The target is a DUF4087 domain-containing protein from Gammaproteobacteria.

Target sequence: MKYFVILVSCIIIFSLWPSWSDGPYEVYWIDGEKSLGYSLGEGAYIRRIESPRKMEANEKYISMYACPDDSCGFYYIDKTKDHQFAEASEFVFGPYTKAKFMELQQTMLLPKLDTE

Starting antibody Fv, numbered sequentially along each chain: VH: DVQLQESGPSLVKPSQTLSLTCSVTGDSISSGVWSWIRKFPGNRLEYMGYVLNSRITLYNPSLKSRISITRDTSKNQYYLDLNSVTTEDTATYYCANKNFAYWGQGTLVTVSA VL: DIVLTQSPATLSVTPGNSVSLSCRASQSVGSLLHWYQQKSHESPRLLIKYASELVSGIPSRFSGSGSGTDFTLSINSVETEDFGMYFCQQVRSSLPTFGGGTKLEIK

This is the structural model for those sequences.
């Protein structure tokens, strides 16, 4: 019983942390669907990208590989334009092919993704 | 193009509830935030609040006990209710879309006995 | 709340001259500042978003600059249609706020 309580406590603590976060951006789950969202606090989110798989961030950008509607591609977010009132087209860009995204990484200094 | 149009009474008595409707065409209110803003005599703009798709409202703390913003996605309309009005609530009321690119025409509401 | 202070309150100008309107924030808003024009009996019109991005359909004589706390709206060669009120708005905080406005009037 003592070891079970410790294990449950560790699981509870671990499950309260988002699997990935960068400032207001957090990965969250609703109805079995994984999303990247903009946190408004109190467990509320505005969805930014569905089905994210890989993400890396720097000061200005988030680089992503994501598969919304089972169609995969590369995306980036311009964090300097995102806020609770923003239209997605103003700050979320993609999908791109791998080749095009690697070109953008160099020209815009986007965060490098571990792409295999 | 997106269009927003405010409707409701132009005259409200003190202590009553001010109720306005924003009708939206050209976009769905089912996603994103949808705002109410008012402009007082003397050209001061005040952000009143928003309704978000099914989860959250935000209200200006100065109005929190009196304001309610709701929506009806089947009519593509959202609503402002401001309770217990005084003459200081006399203003032109605007609705605005999620990125503030489109505003309604505005409706002057006068609070007077 | 983030307070936006606009100056001057009123600016009188002869058409053809250039002007600059100031907006100062009580704390940093990064680039999350918008500029609006409002003429008499009209709704606000978005001119500049994100401090410096000209909105599609707005004349190129309008421009914006600044970041952090100090922002400027510039109108190069003012035209008679430009007279009216100008407001700044920040969208950085959870409660958006507006400046008190600058009235641009004919001299």
């Amino acid at each position: 019983m003592k070891y079970f309580v410790i294990l449950v406590s560790c699981i509870i603590i671990f499950s309260l942390w988002p699997s990935w976060s960068d400032g207001p951006y957090e990965v969250y789950w609703i109805d079995g669907e994984k999303s990247l969202g903009y946190s408004l606090g109190e467990g509320a989110y505005i969805r930014r990208i569905e089905s994210p798989r890989k993400m890396e961030a720097n000061e200005k950008y988030i680089s992503m590989y994501a598969c919304p509607d089972d169609s995969c591609g590369f995306y980036y977010i311009d964090k300097t334009k995102d806020h609770q009132f923003a239209e997605a087209s103003e700050f979320v860009f993609g999908p791109y092919t791998k080749a095009k995204f690697m070109e953008l990484q160099q020209t815009m200094l986007l965060p490098k993704l571990d792409t295999e | 193009d997106v269009q927003l149009q405010e409707s409701g009474p132009s005259l409200v008595k003190p202590s009553q509830t001010l109720s306005l409707t924003c009708s939206v065409t050209g976009d769905s209110i089912s996603s994103g935030v949808w705002s109410w803003i008012r402009k007082f005599p003397g050209n001061r703009l005040e952000y009143m609040g928003y309704v978000l798709n099914s989860r959250i409202t935000l209200y200006n703390p100065s109005l929190k006990s009196r304001i309610s913003i709701t929506r009806d996605t089947s009519k593509n309309q959202y609503y402002l209710d401001l309770n217990s009005v005084t003459t200081e609530d006399t203003a032109t009321y605007y609705c605005a879309n999620k990125n503030f690119a489109y505003w309604g025409q505005g409706t002057l509401v006068t609070v007077s006995a | 709340d983030i307070v936006l202070t606009q100056s001057p309150a009123t600016l009188s100008v002869t058409p053809g001259n250039s002007v600059s309107l100031s907006c100062r924030a009580s704390q940093s808003v990064g680039s999350l500042l918008h500029w609006y024009q409002q003429k008499s009996h009209e709704s606000p019109r978005l001119l500049i978003k994100y401090a410096s991005e000209l909105v599609s359909g707005i004349p190129s004589r309008f421009s914006g600059s600044g970041s952090g706390t100090d922002f400027t709206l510039s109108i190069n060669s003012v035209e008679t249609e430009d007279f009216g009120m100008y407001f700044c708005q920040q969208v950085r905080s959870s409660l958006p706020t507006f400046g008190g406005g600058t009235k641009l009037e004919i001299k």

All structures and effects on binding are computed, not measured, and reflect how a structure prediction model judges the interface.

## Design 1

What does heavy L58G + light Y50V do to the starting antibody?

The calculation favors it, making it the working design. The start has no reliable pose to compare, but light Val50 now rests against target Lys81 and Phe91, while heavy Gly58 makes no lasting contact. Either edit could be responsible.

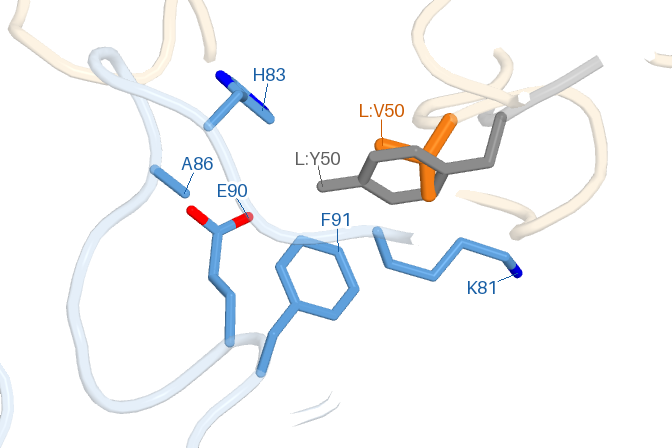
Light Y50V near target Lys81 and Phe91, with the old side chain gray, the new one orange and target residues blue. Each close-up shows one of several predicted models, with close polar atoms joined by dashes; the text counts only contacts that most of the models share.

## Design 2

How does heavy I56W fare?

It is predicted to bind more tightly and is kept. In CDR-H2, isoleucine meets target Ala44, whereas tryptophan also reaches Glu42. The broader ring probably covers more surface, outweighing a lost hydrogen bond from heavy Asn99 to target Glu87.

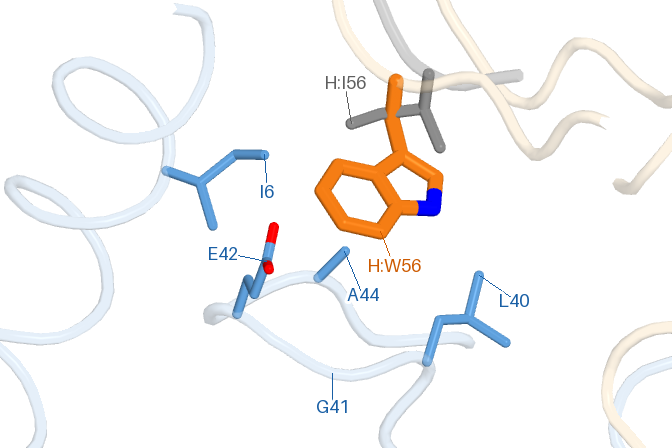
Heavy I56W beside target Leu40, Glu42 and Ala44.

## Design 3

What follows from heavy Y50I + heavy A101R + light S31L?

This design is superior by the score, and all three edits carry forward. Light Ser31 only grazes target Thr80, but leucine lies against both Thr80 and Lys81. Heavy position 50 gives up target Leu40, and heavy 101 has no stable contact either way. In CDR-H3, heavy Lys98 gains packing on target Phe85 and a hydrogen bond to the Ala86 backbone, while heavy Asn99 bonds backbone to backbone with Phe85. No single edit can be credited.

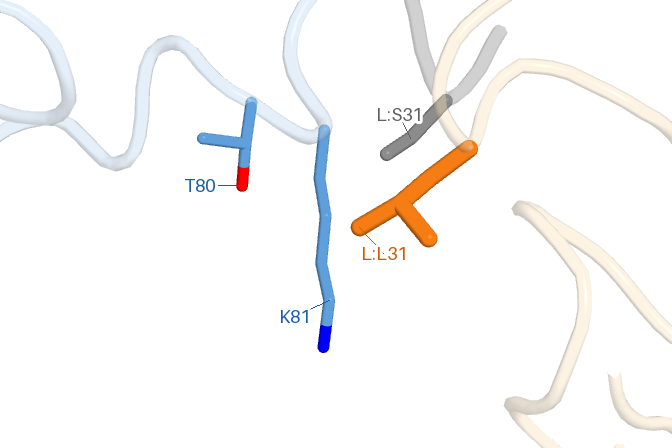
Light S31L beside target Thr80 and Lys81.

## Design 4

Where does heavy F100V + light L31P lead?

By the model, it is far less likely to bind, and no dependable pose emerges. Valine removes the ring that meets target Phe85, while proline replaces the leucine on Thr80 and Lys81 and may distort CDR-L1. Either could be costly.

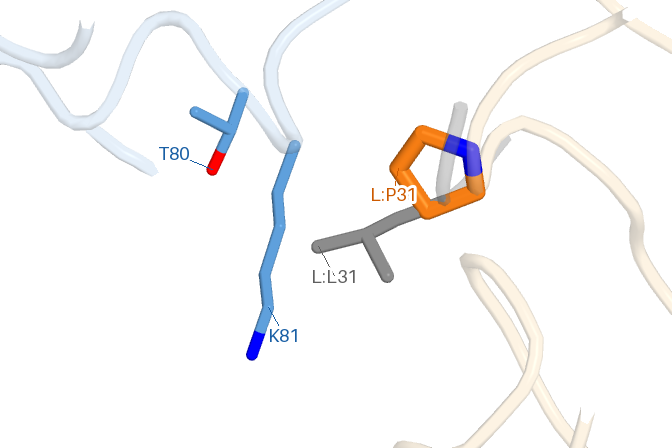
Light L31P with target Thr80 and Lys81.

## Design 5

What is the effect of light V91Y + light S93T?

The calculation strongly disfavors it. Both CDR-L3 positions keep their target partners: 91 sits on His83 and Phe85, and 93 brushes Phe85. Despite some new packing elsewhere, heavy Lys98 loses target Phe85 and Ala86, and light Leu31 loses Lys81. The added bulk may shift the target loop.

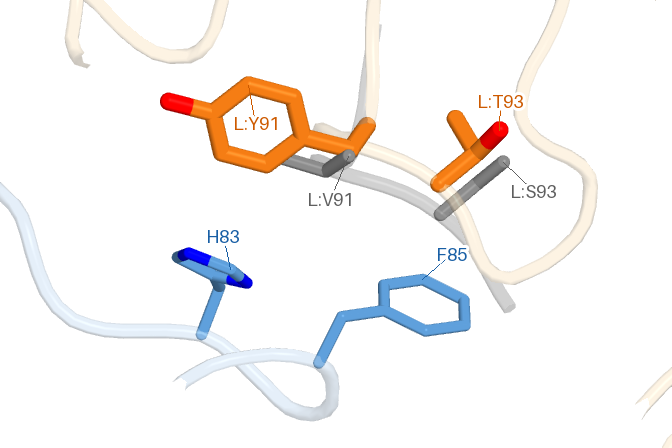
Light V91Y + light S93T near target His83 and Phe85.

## Design 6

What happens with heavy V33L?

It is expected to be a stronger binder and becomes the working design. Valine in CDR-H1 has no consistent contact, but the longer leucine reaches target Ile46, a natural hydrophobic partner. Heavy Ile50 also settles against target Phe85, although a hydrogen bond from heavy Asn99 to target Glu87 is lost.

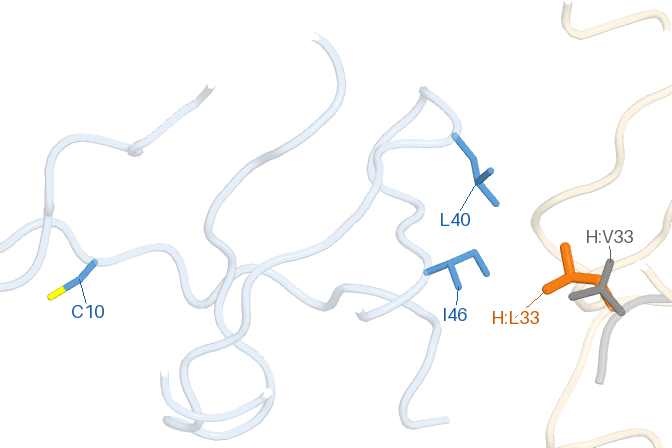
Heavy V33L near target Leu40 and Ile46.

## Design 7

How does heavy K98L + heavy N99Y + light H34T compare?

It is predicted to bind more weakly. Heavy Leu98 packs against target Ile46 and Phe85 but cannot make lysine's Glu87 salt bridge or Ala86 hydrogen bond. Heavy Tyr99 covers target Phe85 through Glu87 without asparagine's hydrogen bonds, and light 34 loses a faint touch on target His83. Extra packing seems a poor trade for these polar links.

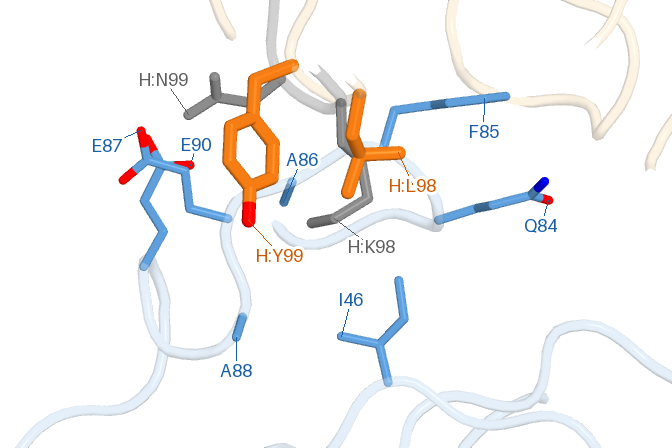
Heavy N99Y + heavy K98L around target Phe85, Ala86, Glu87 and Glu90.

## Design 8

What comes of heavy N53A + heavy N99R?

The result is far inferior by the score. Heavy 53 has no steady contact before or after. Heavy Arg99 forms salt bridges with target Glu87 and Glu90, but the backbone bond to Phe85 disappears, as does heavy Lys98's bridge to Glu87. Arginine may displace a better arrangement.

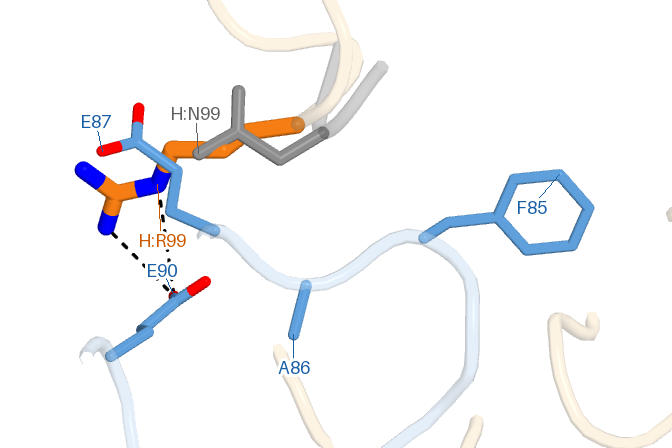
Heavy N99R near target Phe85, Glu87 and Glu90.

## Design 9

What does heavy W56M + light K49L bring?

A much weaker binder is expected. Heavy Trp56 by now spans target Leu40 and Ala44, and methionine retains only Ala44. In the framework, light 49 trades its salt bridge with target Glu90 for packing on Phe91. Both losses plausibly matter.

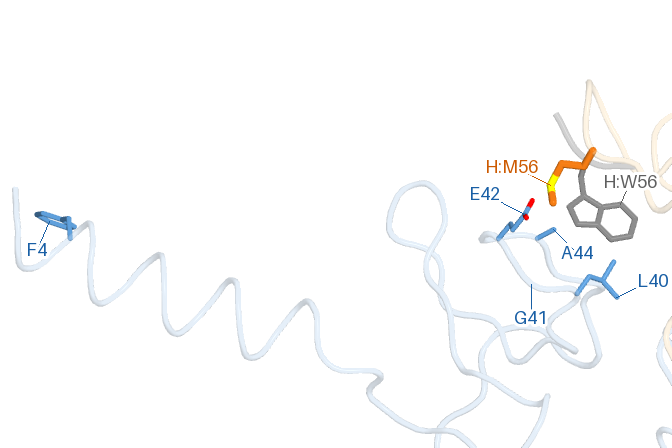
Heavy W56M beside target Leu40 and Ala44.

## Design 10

How does the model treat heavy W56M + light L32Q + light P96W?

It finds binding far less likely and cannot place the antibody with confidence. The edits disturb heavy Trp56 on target Leu40 and Ala44, light Leu32 on target Lys81 and His83, and light Pro96 on target Phe85. Their effects cannot be separated.

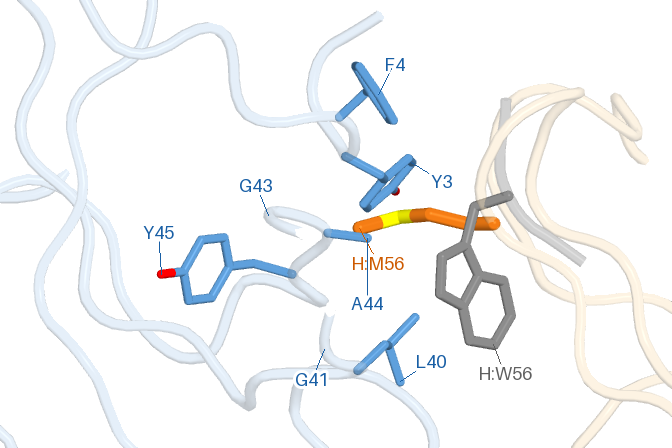
Heavy W56M, laid onto the earlier design's pose, near target Leu40 and Ala44.

## Design 11

What does light L32S do alone?

Predicted binding is much weaker. Leucine in CDR-L1 nestles against target Lys81 and His83, whereas serine scarcely reaches His83, and heavy Tyr47 also loses target Phe85. The small polar side chain probably leaves this spot underfilled.

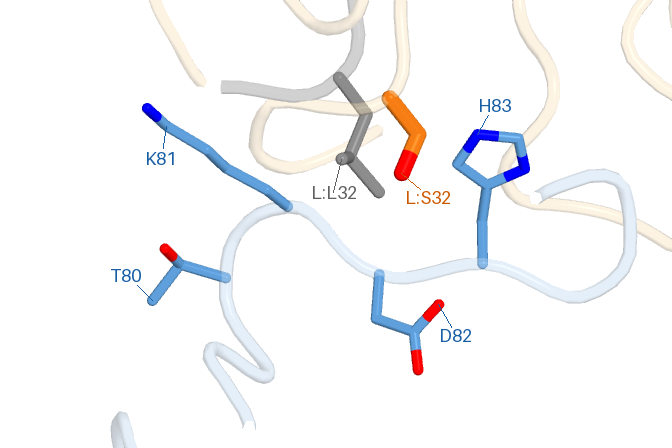
Light L32S near target Lys81 and His83.

## Design 12

Where does heavy K98R + light L32N + light P96I stand?

It is heavily disfavored by the calculation, with no trustworthy pose. Arginine preserves the charge facing target Glu87 but changes its shape, asparagine makes light 32 polar, and isoleucine replaces the proline on target Phe85. Design 11 makes light 32 a suspect without clearing the others.

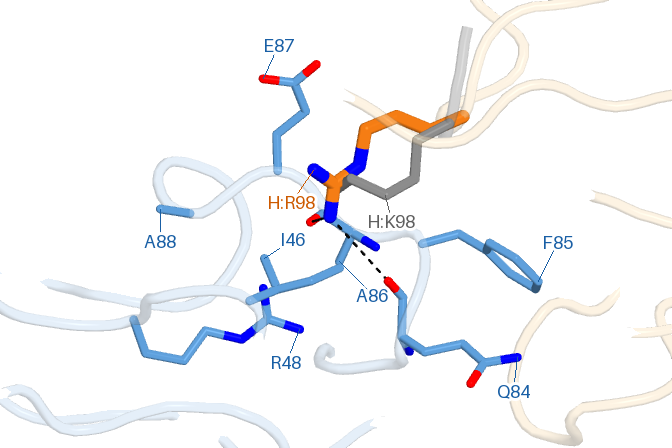
Heavy K98R among target Phe85, Ala86 and Glu87.

## Design 13

What results from heavy N99R + light L32F?

Binding is far less likely by the model, which settles on no clear pose. Arginine again replaces the asparagine bonded to target Phe85 and Glu90, while phenylalanine may fit poorly against target Lys81 and His83. The cause stays unresolved.

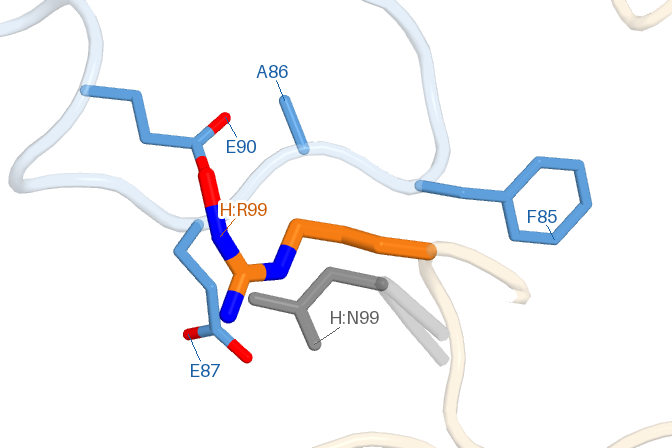
Heavy N99R with target Phe85, Glu87 and Glu90.

## Design 14

What happens when light V50Y restores the starting residue?

The design is predicted to bind far more weakly. Tyrosine keeps valine's contacts with target Lys81 and Phe91 and adds hydrogen bonds to His83 and Glu90. However, light Glu53, light Val91 and heavy Asn99 lose their packing on target Lys81, Phe85 and Glu87, respectively. The ring seems to gain its contacts at its neighbors' expense.

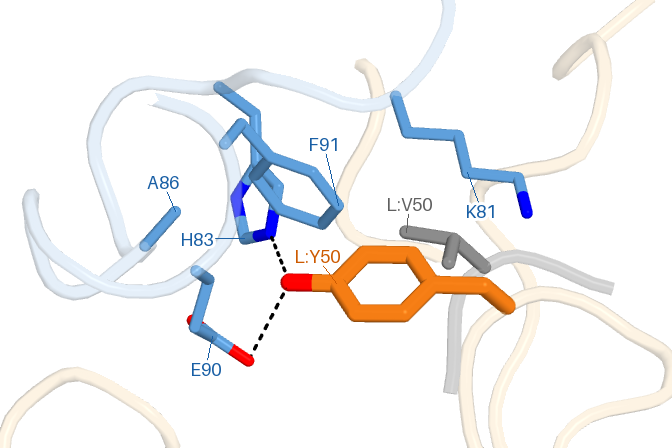
Light V50Y among target Lys81, His83, Glu90 and Phe91.

## Design 15

How does heavy G32R + heavy N99V + light E53W perform?

By the score, it is greatly inferior. Heavy Arg32 gains a salt bridge to target Glu87 where glycine had no firm contact. But heavy Val99 packs on target Ala86 and Glu87 without asparagine's hydrogen bonds, and light Trp53 exchanges the bridge to target Lys81 for Phe91 and Phe93. The lost polar pairings may outweigh the gains.

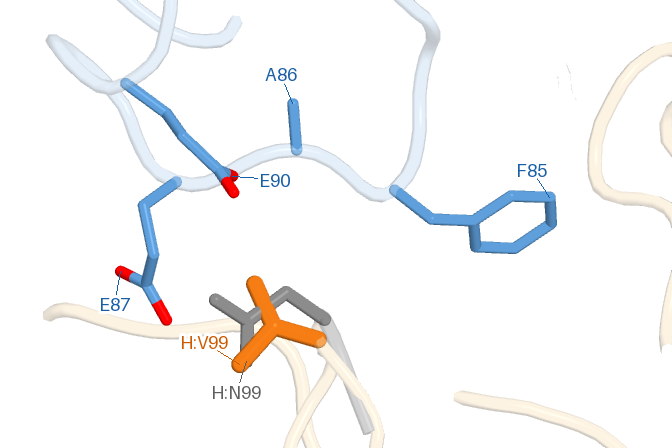
Heavy N99V near target Ala86, Glu87 and Glu90.

## Design 16

What about light L32I + light P96L?

It is expected to be a far weaker binder. Light 32 still meets target Lys81 and His83, and light 96 still meets target Phe85, so their own contacts do not explain the drop. Heavy Tyr47 and Lys98 both lose Phe85, suggesting a disturbed pocket.

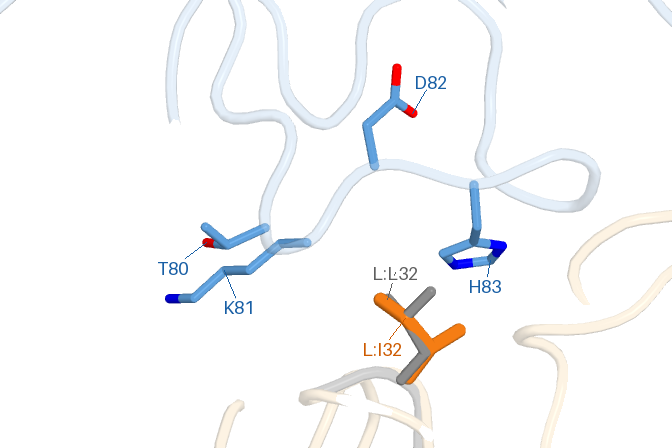
Light L32I beside target Lys81 and His83.

## Design 17

What does light L32Y do alone?

The calculation disfavors it sharply and yields no reliable pose. Tyrosine is probably too bulky for leucine's place against target Lys81 and His83. Taken with the other substitutions here, this suggests that size and shape both matter.

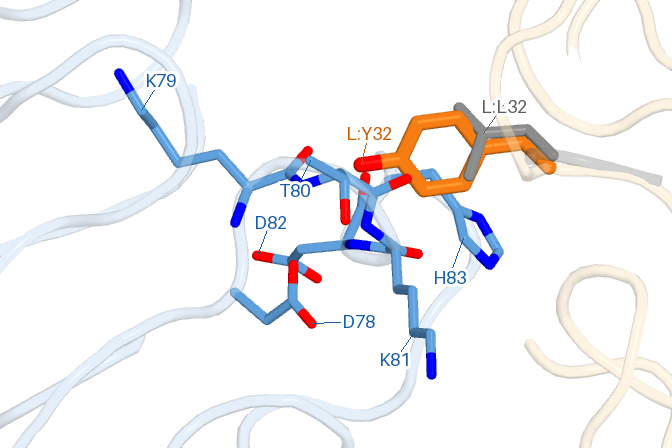
Light L32Y, laid onto the earlier design's pose, near target Lys81 and His83.

## The design and its target

Design 6 is the best overall, with a confidently modelled interface and far tighter predicted binding than the start. It carries heavy V33L + Y50I + I56W + L58G + A101R and light S31L + Y50V.

Final sequence: VH: DVQLQESGPSLVKPSQTLSLTCSVTGDSISSGLWSWIRKFPGNRLEYMGIVLNSRWTGYNPSLKSRISITRDTSKNQYYLDLNSVTTEDTATYYCANKNFRYWGQGTLVTVSA VL: DIVLTQSPATLSVTPGNSVSLSCRASQSVGLLLHWYQQKSHESPRLLIKVASELVSGIPSRFSGSGSGTDFTLSINSVETEDFGMYFCQQVRSSLPTFGGGTKLEIK

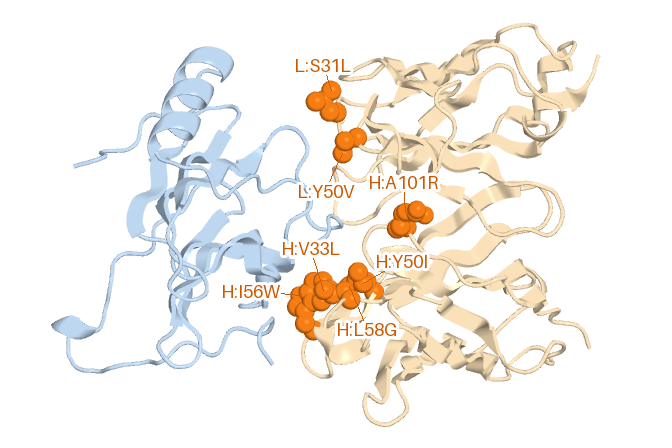
The whole final complex, with the target pale blue, the binder pale orange and side chains that differ from the start as orange spheres.

The predictions favor a snug pocket around target Phe85, built from heavy Tyr47, Ile50, Lys98 and Phe100 with light Val91 and Pro96. Around target Lys81, they favor moderate aliphatic side chains: leucine at light 31 and 32, and valine at light 50. Near target Leu40, Ala44 and Ile46, more reach helps, with tryptophan at heavy 56 and leucine at heavy 33.

The favored polar pairings join heavy Lys98 to target Glu87 and the Ala86 backbone, heavy Asn99 to target Glu90 and the Phe85 backbone, light Lys49 to target Glu90, and light Glu53 to target Lys81. These binder residues are changed only alongside other edits, so their individual worth is less certain.

The calculations argue against tyrosine at light 32 or 50, serine at light 32, added bulk in CDR-L3, and new contacts that displace established ones.